# Antibody Fv designs against Blautia Stage 0 sporulation protein A

Target sequence: MNTVLLMRKFGITTRYQGYFFLPEAIDLAIKQYGNCMKITKDIYPVISRRYGISTKRIERNIRTVIEKAWENNQALMEEIAGEELTTSPSNGQFIDIVTYWLMEKGGDAYLEESIKDQ

Starting Fv, heavy chain (HC) and light chain (LC), each numbered sequentially: VH: EVQLQQSGAELVRPGASVKLSCTASGFTFTSDYMHWVKQRPEQGLEWIGRINPRNGRTRYAPKFQDKATITADTSSNTAYLQLSSLTSEDTAVYYCTRASIAFTGTFDYWGQGTTLTVSS VL: DIQMTQTTSSLSASLGDRVTISCRASQDIYGNVNWYQQKPDGTVKLLIYYALTLESGVPSRFSGSGSGTDYSLTISNLEQEDIATYFCQQYSTLPYTFGGGTKVEIK

Predicted complex (target, then binder):
Amino acid sequence: MNTVLLMRKFGITTRYQGYFFLPEAIDLAIKQYGNCMKITKDIYPVISRRYGISTKRIERNIRTVIEKAWENNQALMEEIAGEELTTSPSNGQFIDIVTYWLMEKGGDAYLEESIKDQ
Amino acid sequence: EVQLQQSGAELVRPGASVKLSCTASGFTFTSDYMHWVKQRPEQGLEWIGRINPRNGRTRYAPKFQDKATITADTSSNTAYLQLSSLTSEDTAVYYCTRASIAFTGTFDYWGQGTTLTVSS
Amino acid sequence: DIQMTQTTSSLSASLGDRVTISCRASQDIYGNVNWYQQKPDGTVKLLIYYALTLESGVPSRFSGSGSGTDYSLTISNLEQEDIATYFCQQYSTLPYTFGGGTKVEIK
């Protein structure tokens, strides 16, 4: 599980609802890769229907997880982004960064090698 | 609509090789891993391995490392499973299935299965 | 390798019954479990992923539960089309491994 393992590497646990939402958001972005996609039209409503939770709460829970990930492991977040970051990325920025990393920068292989270390 | 269409049943002799195919439609072939799963009635379901069609990289269960070769052709959206040095233990139904690169190991669509019979 | 054990290989229940299928992992898998339905014709369908999350298009009578090493699939109101074999599968550690399956039949 690539993105769930990534959540664990950021020290994110199941006590955060965003633990469940953020991997699904990234999956939706991957399935739309190369297409024009809007997080408010193409991601939040899909997750909202799946969990029966408002899009505002989906946004908030994802934001909380990304901010926690930033606090826990800024170095990993910068490695994935391929640049230094001065602030925690927005939801859209994080999803774009991770999607590009998985699709173009070998992030999938990186996470797959880490499965053996569990 | 996502579809995984597998090749037809095979009857082969021991010692031969066979190449099974799985053609994908309704999704971006290079955004997902393609996996193969073996099913025998008494041994259940066994994961064989997977390929990332975007870069051709493969991963195998240790049991299948020397038995199976997984390839993909992005021009035809087709994944292949080649099985070598066939024995009666290779008689099974073989499924192709996909997993998002975001959820490797969660098989959300399965092909219809291909029956392989190895007999003399 | 992580062993996935479904101790009940077959069960019979009446229409409308609540059916619970158990699955145990040989070590903690941190919720990294999926549930699949295999119909008698061989068709396989994902029902539940990540222990609790219902796949799109799957009826709400299906639910997952559990943590650590112990996981369950529940059918709250058994229907005729639920005749199938149900498999758990872990994806915490390679190689991915499946439970032996639980066949559900209607009395």
């Amino acid at each position: 599980m690539n993105t769930v393992l990534l959540m664990r590497k950021f020290g994110i646990t199941t006590r955060y609802q965003g633990y469940f939402f953020l991997p699904e958001a990234i999956d939706l972005a991957i399935k739309q890769y190369g297409n024009c996609m809007k997080i408010t039209k193409d991601i939040y409503p899909v997750i909202s229907r799946r969990y029966g939770i408002s899009t505002k709460r989906i946004e908030r829970n994802i934001r909380t997880v990304i901010e926690k990930a930033w606090e826990n492991n800024q170095a990993l977040m910068e490695e994935i982004a391929g640049e230094e970051l001065t602030t925690s990325p927005s939801n859209g920025q994080f999803i774009d960064i991770v999607t590009y990393w998985l699709m173009e920068k070998g992030g999938d292989a990186y996470l797959e090698e880490s499965i053996k270390d569990q | 609509e996502v579809q995984l269409q597998q090749s037809g049943a095979e009857l082969v002799r021991p010692g031969a090789s066979v190449k099974l195919s799985c053609t994908a439609s309704g999704f971006t072939f290079t955004s997902d891993y393609m996996h193969w799963v073996k099913q025998r009635p008494e041994q259940g379901l066994e994961w064989i391995g997977r390929i990332n069609p975007r870069n051709g990289r493969t991963r195998y269960a240790p049991k299948f490392q020397d038995k199976a070769t997984i390839t993909a052709d992005t021009s035809s959206n087709t994944a292949y499973l080649q099985l070598s040095s066939l024995t009666s233990e290779d008689t099974a139904v073989y499924y192709c299935t996909r997993a998002s690169i975001a959820f490797t190991g969660t098989f959300d669509y399965w092909g219809q299965g291909t029956t392989l019979t190895v007999s003399s | 390798d992580i062993q996935m054990t479904q101790t009940t290989s077959s069960l019979s229940a009446s229409l409308g019954d609540r059916v619970t299928i158990s699955c145990r992992a040989s070590q903690d898998i941190y919720g990294n479990v999926n549930w699949y339905q295999q119909k008698p014709d061989g068709t396989v369908k994902l029902l539940i992923y990540y222990a609790l999350t219902l796949e799109s298009g799957v009826p709400s009578r299906f639910s997952g539960s559990g943590s650590g090493t112990d996981y369950s699939l529940t059918i709250s109101n058994l229907e005729q089309e639920d005749i199938a074999t149900y498999f758990c599968q872990q994806y915490s550690t390679l190689p991915y491994t499946f439970g032996g399956g639980t066949k559900v039949e209607i009395k």

All structures and binding outcomes here were computed rather than measured.

## The heavy-chain loops and their light-chain neighbours

The first mutant combined HC Ser31Met and Arg98Asp. Ser31 had grazed target Ile30 and Met103, while Arg98 lay near the like-charged target Lys31. The predicted effect was strongly negative. No reliable pose emerged, so any benefit from removing the charge repulsion remained hidden.

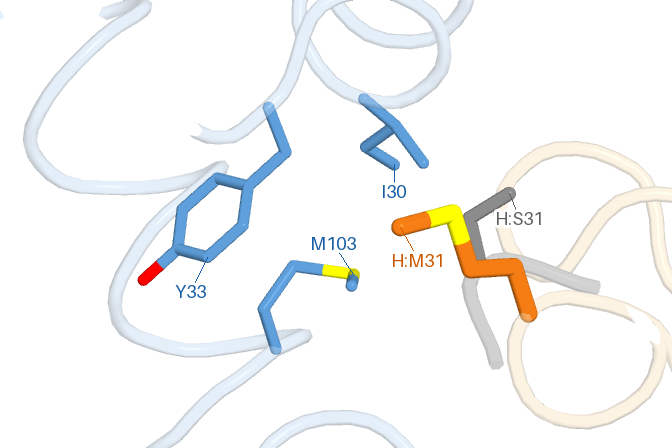
HC Ser31Met near target Ile30, Tyr33 and Met103, with the old side chain gray, the new one orange and target residues blue. Only one of the repeated predictions is pictured each time, with dashes for its possible hydrogen bonds; the description keeps to bonds found in a majority of the models.

HC Phe103Tyr came with LC Tyr96Met. Phe103 had rested against target Pro23, Glu24 and Asp27, and Tyr96 had brushed target Met1. The modelled interaction got weaker. Tyr103 kept the packing and hydrogen-bonded to the Glu24 backbone, while Met96 made no lasting contact. Either edit could have been responsible.

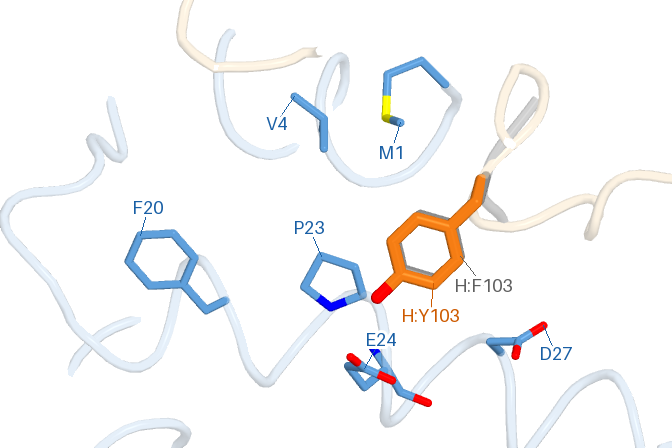
HC Phe103Tyr beside target Pro23, Glu24 and Asp27.

Next came LC Tyr30Trp, Thr53Ser, Thr93Arg and Leu94Phe. Tyr30 had skimmed target Arg8, Thr53 had packed and hydrogen-bonded with target Tyr51, and Leu94 and, faintly, Thr93 had touched target Ile115. A large predicted loss followed, with no dependable pose. The larger side chains may have crowded the interface.

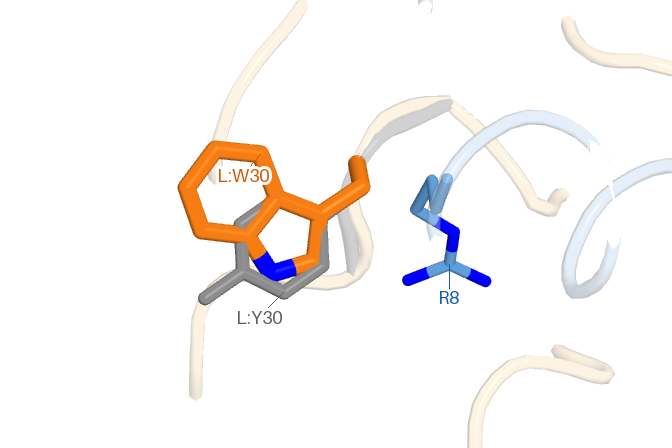
LC Tyr30Trp near target Arg8, laid onto the earlier design's pose.

HC Tyr33Phe removed the hydroxyl that hydrogen-bonded to target Asp108. This was predicted to be deleterious, and the complex could not be placed with confidence. Since the ring remained, the missing hydroxyl was the likely cause.

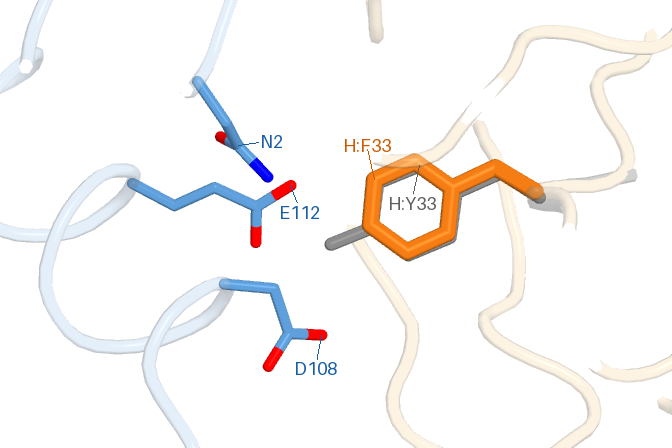
HC Tyr33Phe near target Asn2, Asp108 and Glu112.

HC Ser31Asn and Asp32Tyr changed the serine at the edge of target Ile30 and Met103 and an aspartate with no steady contact. The pair was predicted to be beneficial and became the current lead. Asn31 hydrogen-bonded to the backbone of target Ile30 and Tyr33 and packed against Met103, while Tyr32 just reached target Lys31. HC Arg98 also ceased to sit close to Lys31. The amide's longer polar reach may have helped, though neither edit was tested alone.

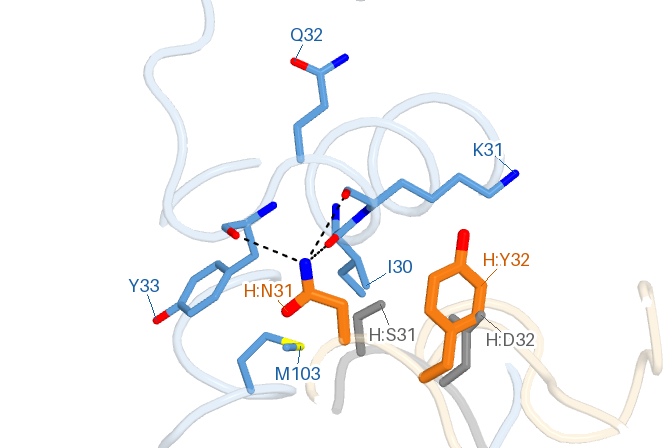
HC Ser31Asn and Asp32Tyr with target Ile30, Lys31, Tyr33 and Met103.

HC Ser100Lys replaced a hydrogen-bond partner of target Asp27. The modelled interaction became much weaker, leaving no credible pose. Although lysine complements aspartate in charge, it was probably too long here, and target Lys31 may have repelled it.

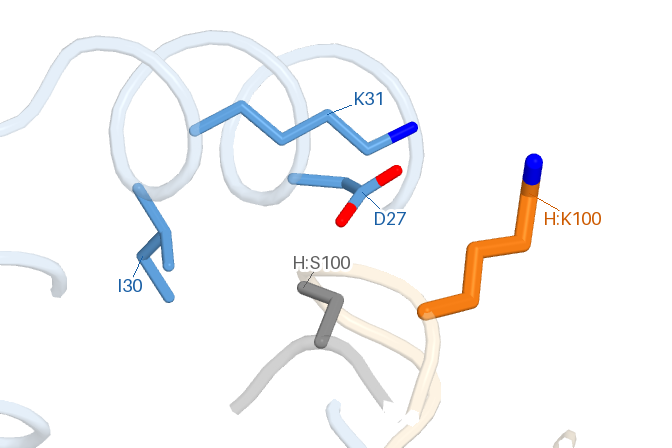
HC Ser100Lys near target Asp27, Ile30 and Lys31, laid onto the earlier design's pose.

## The flanks of the interface

HC Arg54Leu was paired with LC Tyr50Val. Arg54 had lain against target Tyr33 and Met103; Tyr50 had covered target Val4, Tyr19 and Phe20 and hydrogen-bonded to Tyr19. The predicted loss was large. Leu54 scarcely reached Met103 and Val50 retained only Phe20, suggesting that the shorter side chains left these surfaces poorly covered.

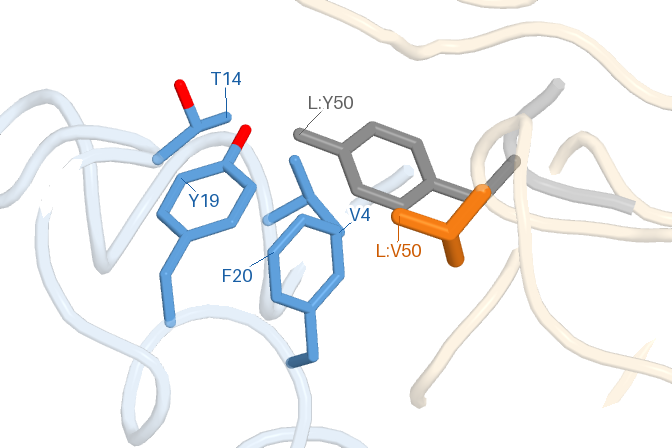
LC Tyr50Val with target Val4, Tyr19 and Phe20.

The reversion HC Asn31Ser accompanied LC Ser92Asp, Thr93Ser and Leu94Tyr. Asn31 had bonded to the backbone of target Ile30 and Tyr33, and the LC residues had lightly touched target Ile115. The predicted effect was negative. Ser93 and Tyr94 gained hydrogen bonds to the target's tail around Gln118, but Ser31 lacked the backbone bonds and HC Arg59 lost its salt bridge to target Glu112. The tail contacts apparently did not compensate.

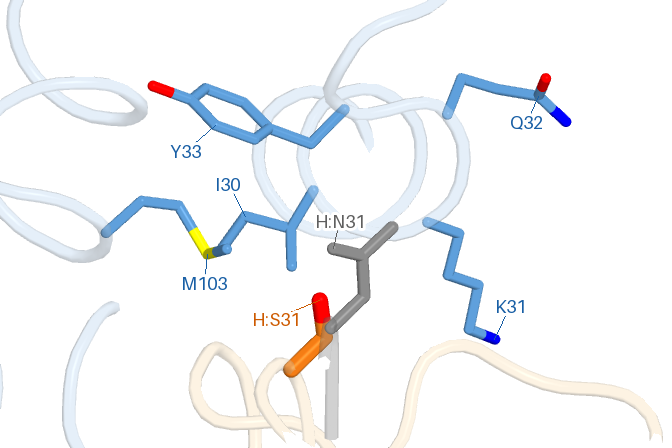
HC Asn31Ser with target Ile30, Tyr33 and Met103.

LC Tyr49Met changed a framework residue hydrogen-bonded to target Glu24 and Arg50. It was predicted to be neutral, and the current lead stayed. Met49 only grazed Arg50, and LC Tyr50 lost its contacts with target Tyr19 and Phe20. The contacts did not explain this tolerance.

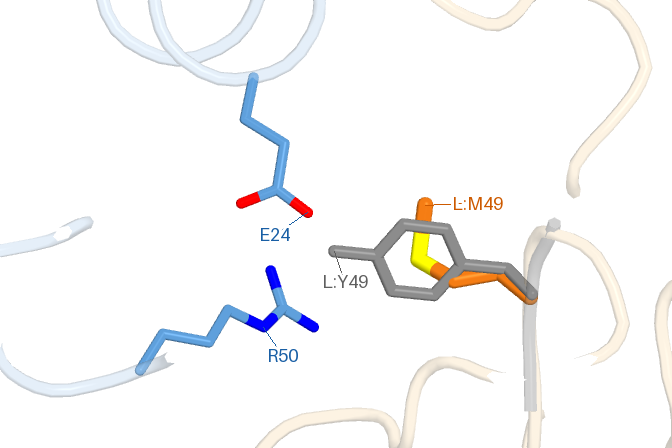
LC Tyr49Met beside target Glu24 and Arg50.

## The target's N-terminus and surrounding surfaces

HC Thr104Ser took a methyl group from a residue that packed against target Met1 and hydrogen-bonded to its backbone. A predicted gain made this the current lead. Ser104 touched Met1 and Asn2 only lightly, but HC Tyr33 and the HC Ala102 backbone gained hydrogen bonds to target Asn2. The smaller residue may have let the N-terminus settle better.

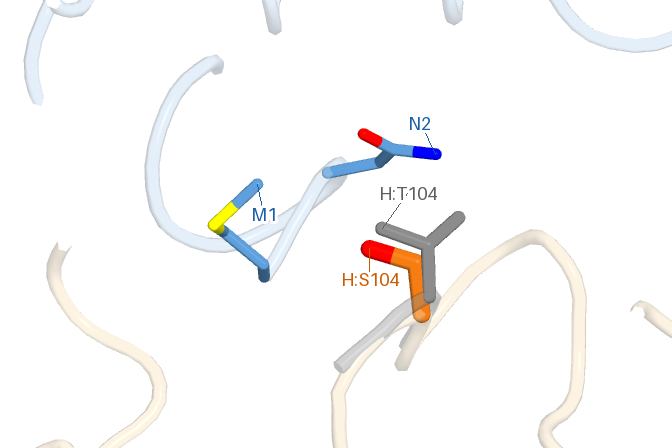
HC Thr104Ser with target Met1 and Asn2.

The next mutant carried HC Asn52Phe and Ile101Val with LC Gly31Phe and Thr53Ile. Asn52 had hydrogen-bonded to target Asp108, and Ile101 had packed against target Ile30 and Met103. Gly31 had no stable contact, while Thr53 had brushed target Glu24 and Tyr51. The modelled interaction got much stronger, and all four edits entered the current lead. Phe52 met target Met103, Val101 added target Leu102, Phe31 covered target Thr14 and Phe20, and Ile53 packed against Tyr51. Broader hydrophobic burial probably outweighed the lost hydrogen bonds, including HC Asn31's to Ile30, but no single edit could be credited.

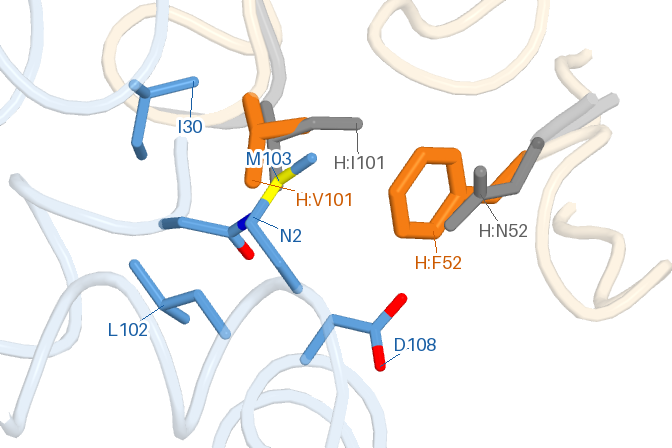
HC Ile101Val and Asn52Phe with target Ile30, Leu102, Met103 and Asp108.

HC Arg57Ser, Arg59Lys and Phe103Asn were joined by LC Tyr96Ser. Arg57 had formed a salt bridge with target Asp108, and Arg59 had skimmed target Glu112 and Ile115. Phe103 had covered target Pro23, Glu24 and Asp27, and Tyr96 had packed against target Met1. The combination was predicted to be highly deleterious. The pose shifted, both serines lacked steady contacts, and Asn103 moved to Met1. Losing a salt bridge and aromatic packing together likely unseated the binder.

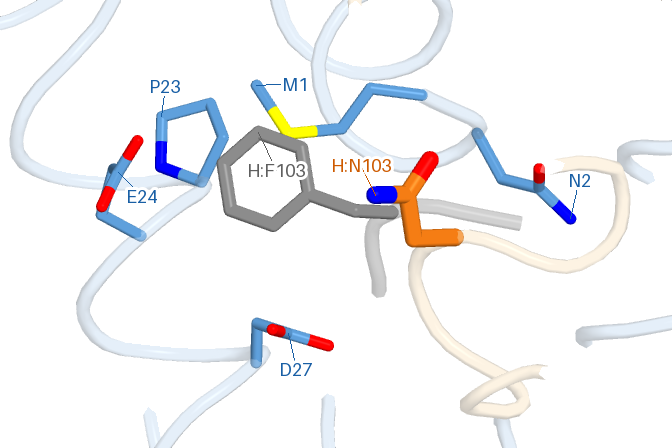
HC Phe103Asn with target Met1, Pro23, Glu24 and Asp27.

LC Phe31Tyr added a hydroxyl to the ring lying against target Thr14 and Phe20. The modelled interaction was essentially unchanged, so phenylalanine was kept. Tyr31 made the same contacts, suggesting that the hydroxyl added little.

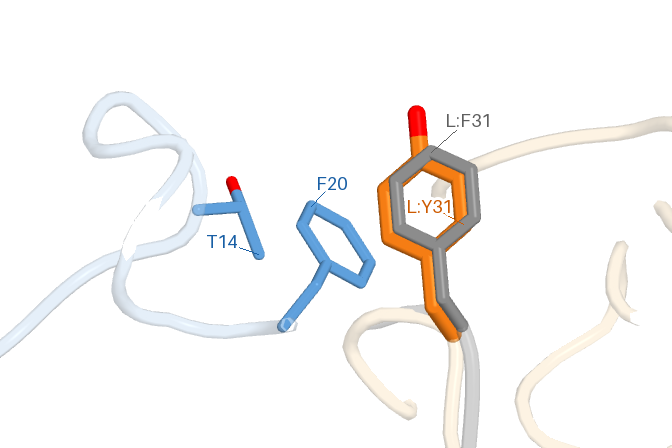
LC Phe31Tyr against target Thr14 and Phe20.

Another mutant combined HC Tyr32Leu, Arg50Leu, Phe52Met and Gly105His. Tyr32 and Gly105 had grazed target Lys31 and Met1 respectively, Arg50 had formed a salt bridge with target Glu112, and Phe52 had packed against target Met103. The predicted effect was sharply negative, with no trustworthy pose. Losing the salt bridge or crowding Met1 were plausible causes that could not be separated.

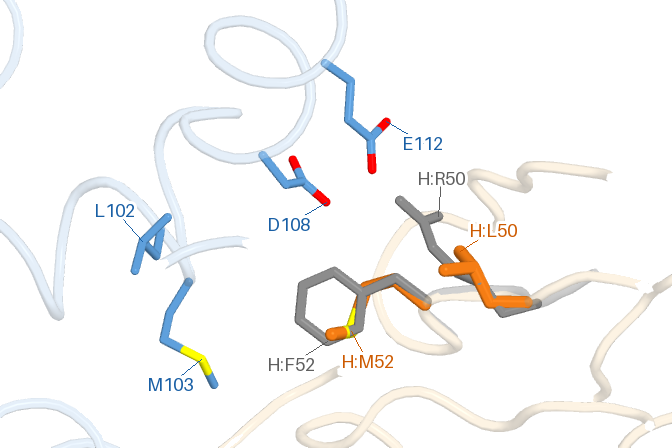
HC Phe52Met and Arg50Leu near target Met103, Asp108 and Glu112, laid onto the earlier design's pose.

## The whole interface

The best design carried HC Ser31Asn, Asp32Tyr, Asn52Phe, Ile101Val and Thr104Ser with LC Gly31Phe and Thr53Ile. It had a confidently modelled interface and a large predicted gain over the start.

Final sequence: VH: EVQLQQSGAELVRPGASVKLSCTASGFTFTNYYMHWVKQRPEQGLEWIGRIFPRNGRTRYAPKFQDKATITADTSSNTAYLQLSSLTSEDTAVYYCTRASVAFSGTFDYWGQGTTLTVSS VL: DIQMTQTTSSLSASLGDRVTISCRASQDIYFNVNWYQQKPDGTVKLLIYYALILESGVPSRFSGSGSGTDYSLTISNLEQEDIATYFCQQYSTLPYTFGGGTKVEIK

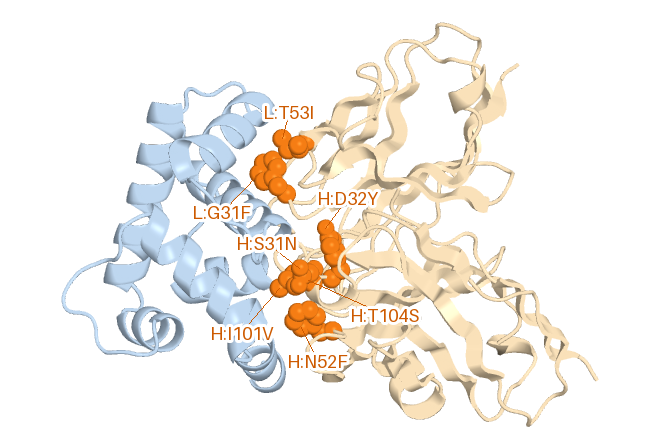
The final complex, with the target pale blue, the binder pale orange and side chains that differ from the start as orange spheres.

The predictions favored small residues at HC 100 and 104, with serines bonding to target Asp27 and the N-terminal backbone. Target Asp108 and Glu112 suited hydrogen-bond donors and positive charge, supplied by HC Tyr33, Arg50 and Arg57.

Hydrophobic coverage was also favored, although the evidence came mostly from combined edits. HC Asn31, Phe52, Arg54 and Val101 surrounded target Met103, and HC Phe103 covered target Pro23 to Asp27. On the other flank, aromatic rings at LC 31 and 50 met target Phe20, and LC Ile53 met target Tyr51. LC 31 accepted tyrosine, and LC 49 tolerated methionine.

The clearest predicted liabilities were lysine at HC 100 and losing the HC Tyr33 hydroxyl. Combinations that removed interface arginines or shrank the rings at HC 103 or LC 50 were also disfavored.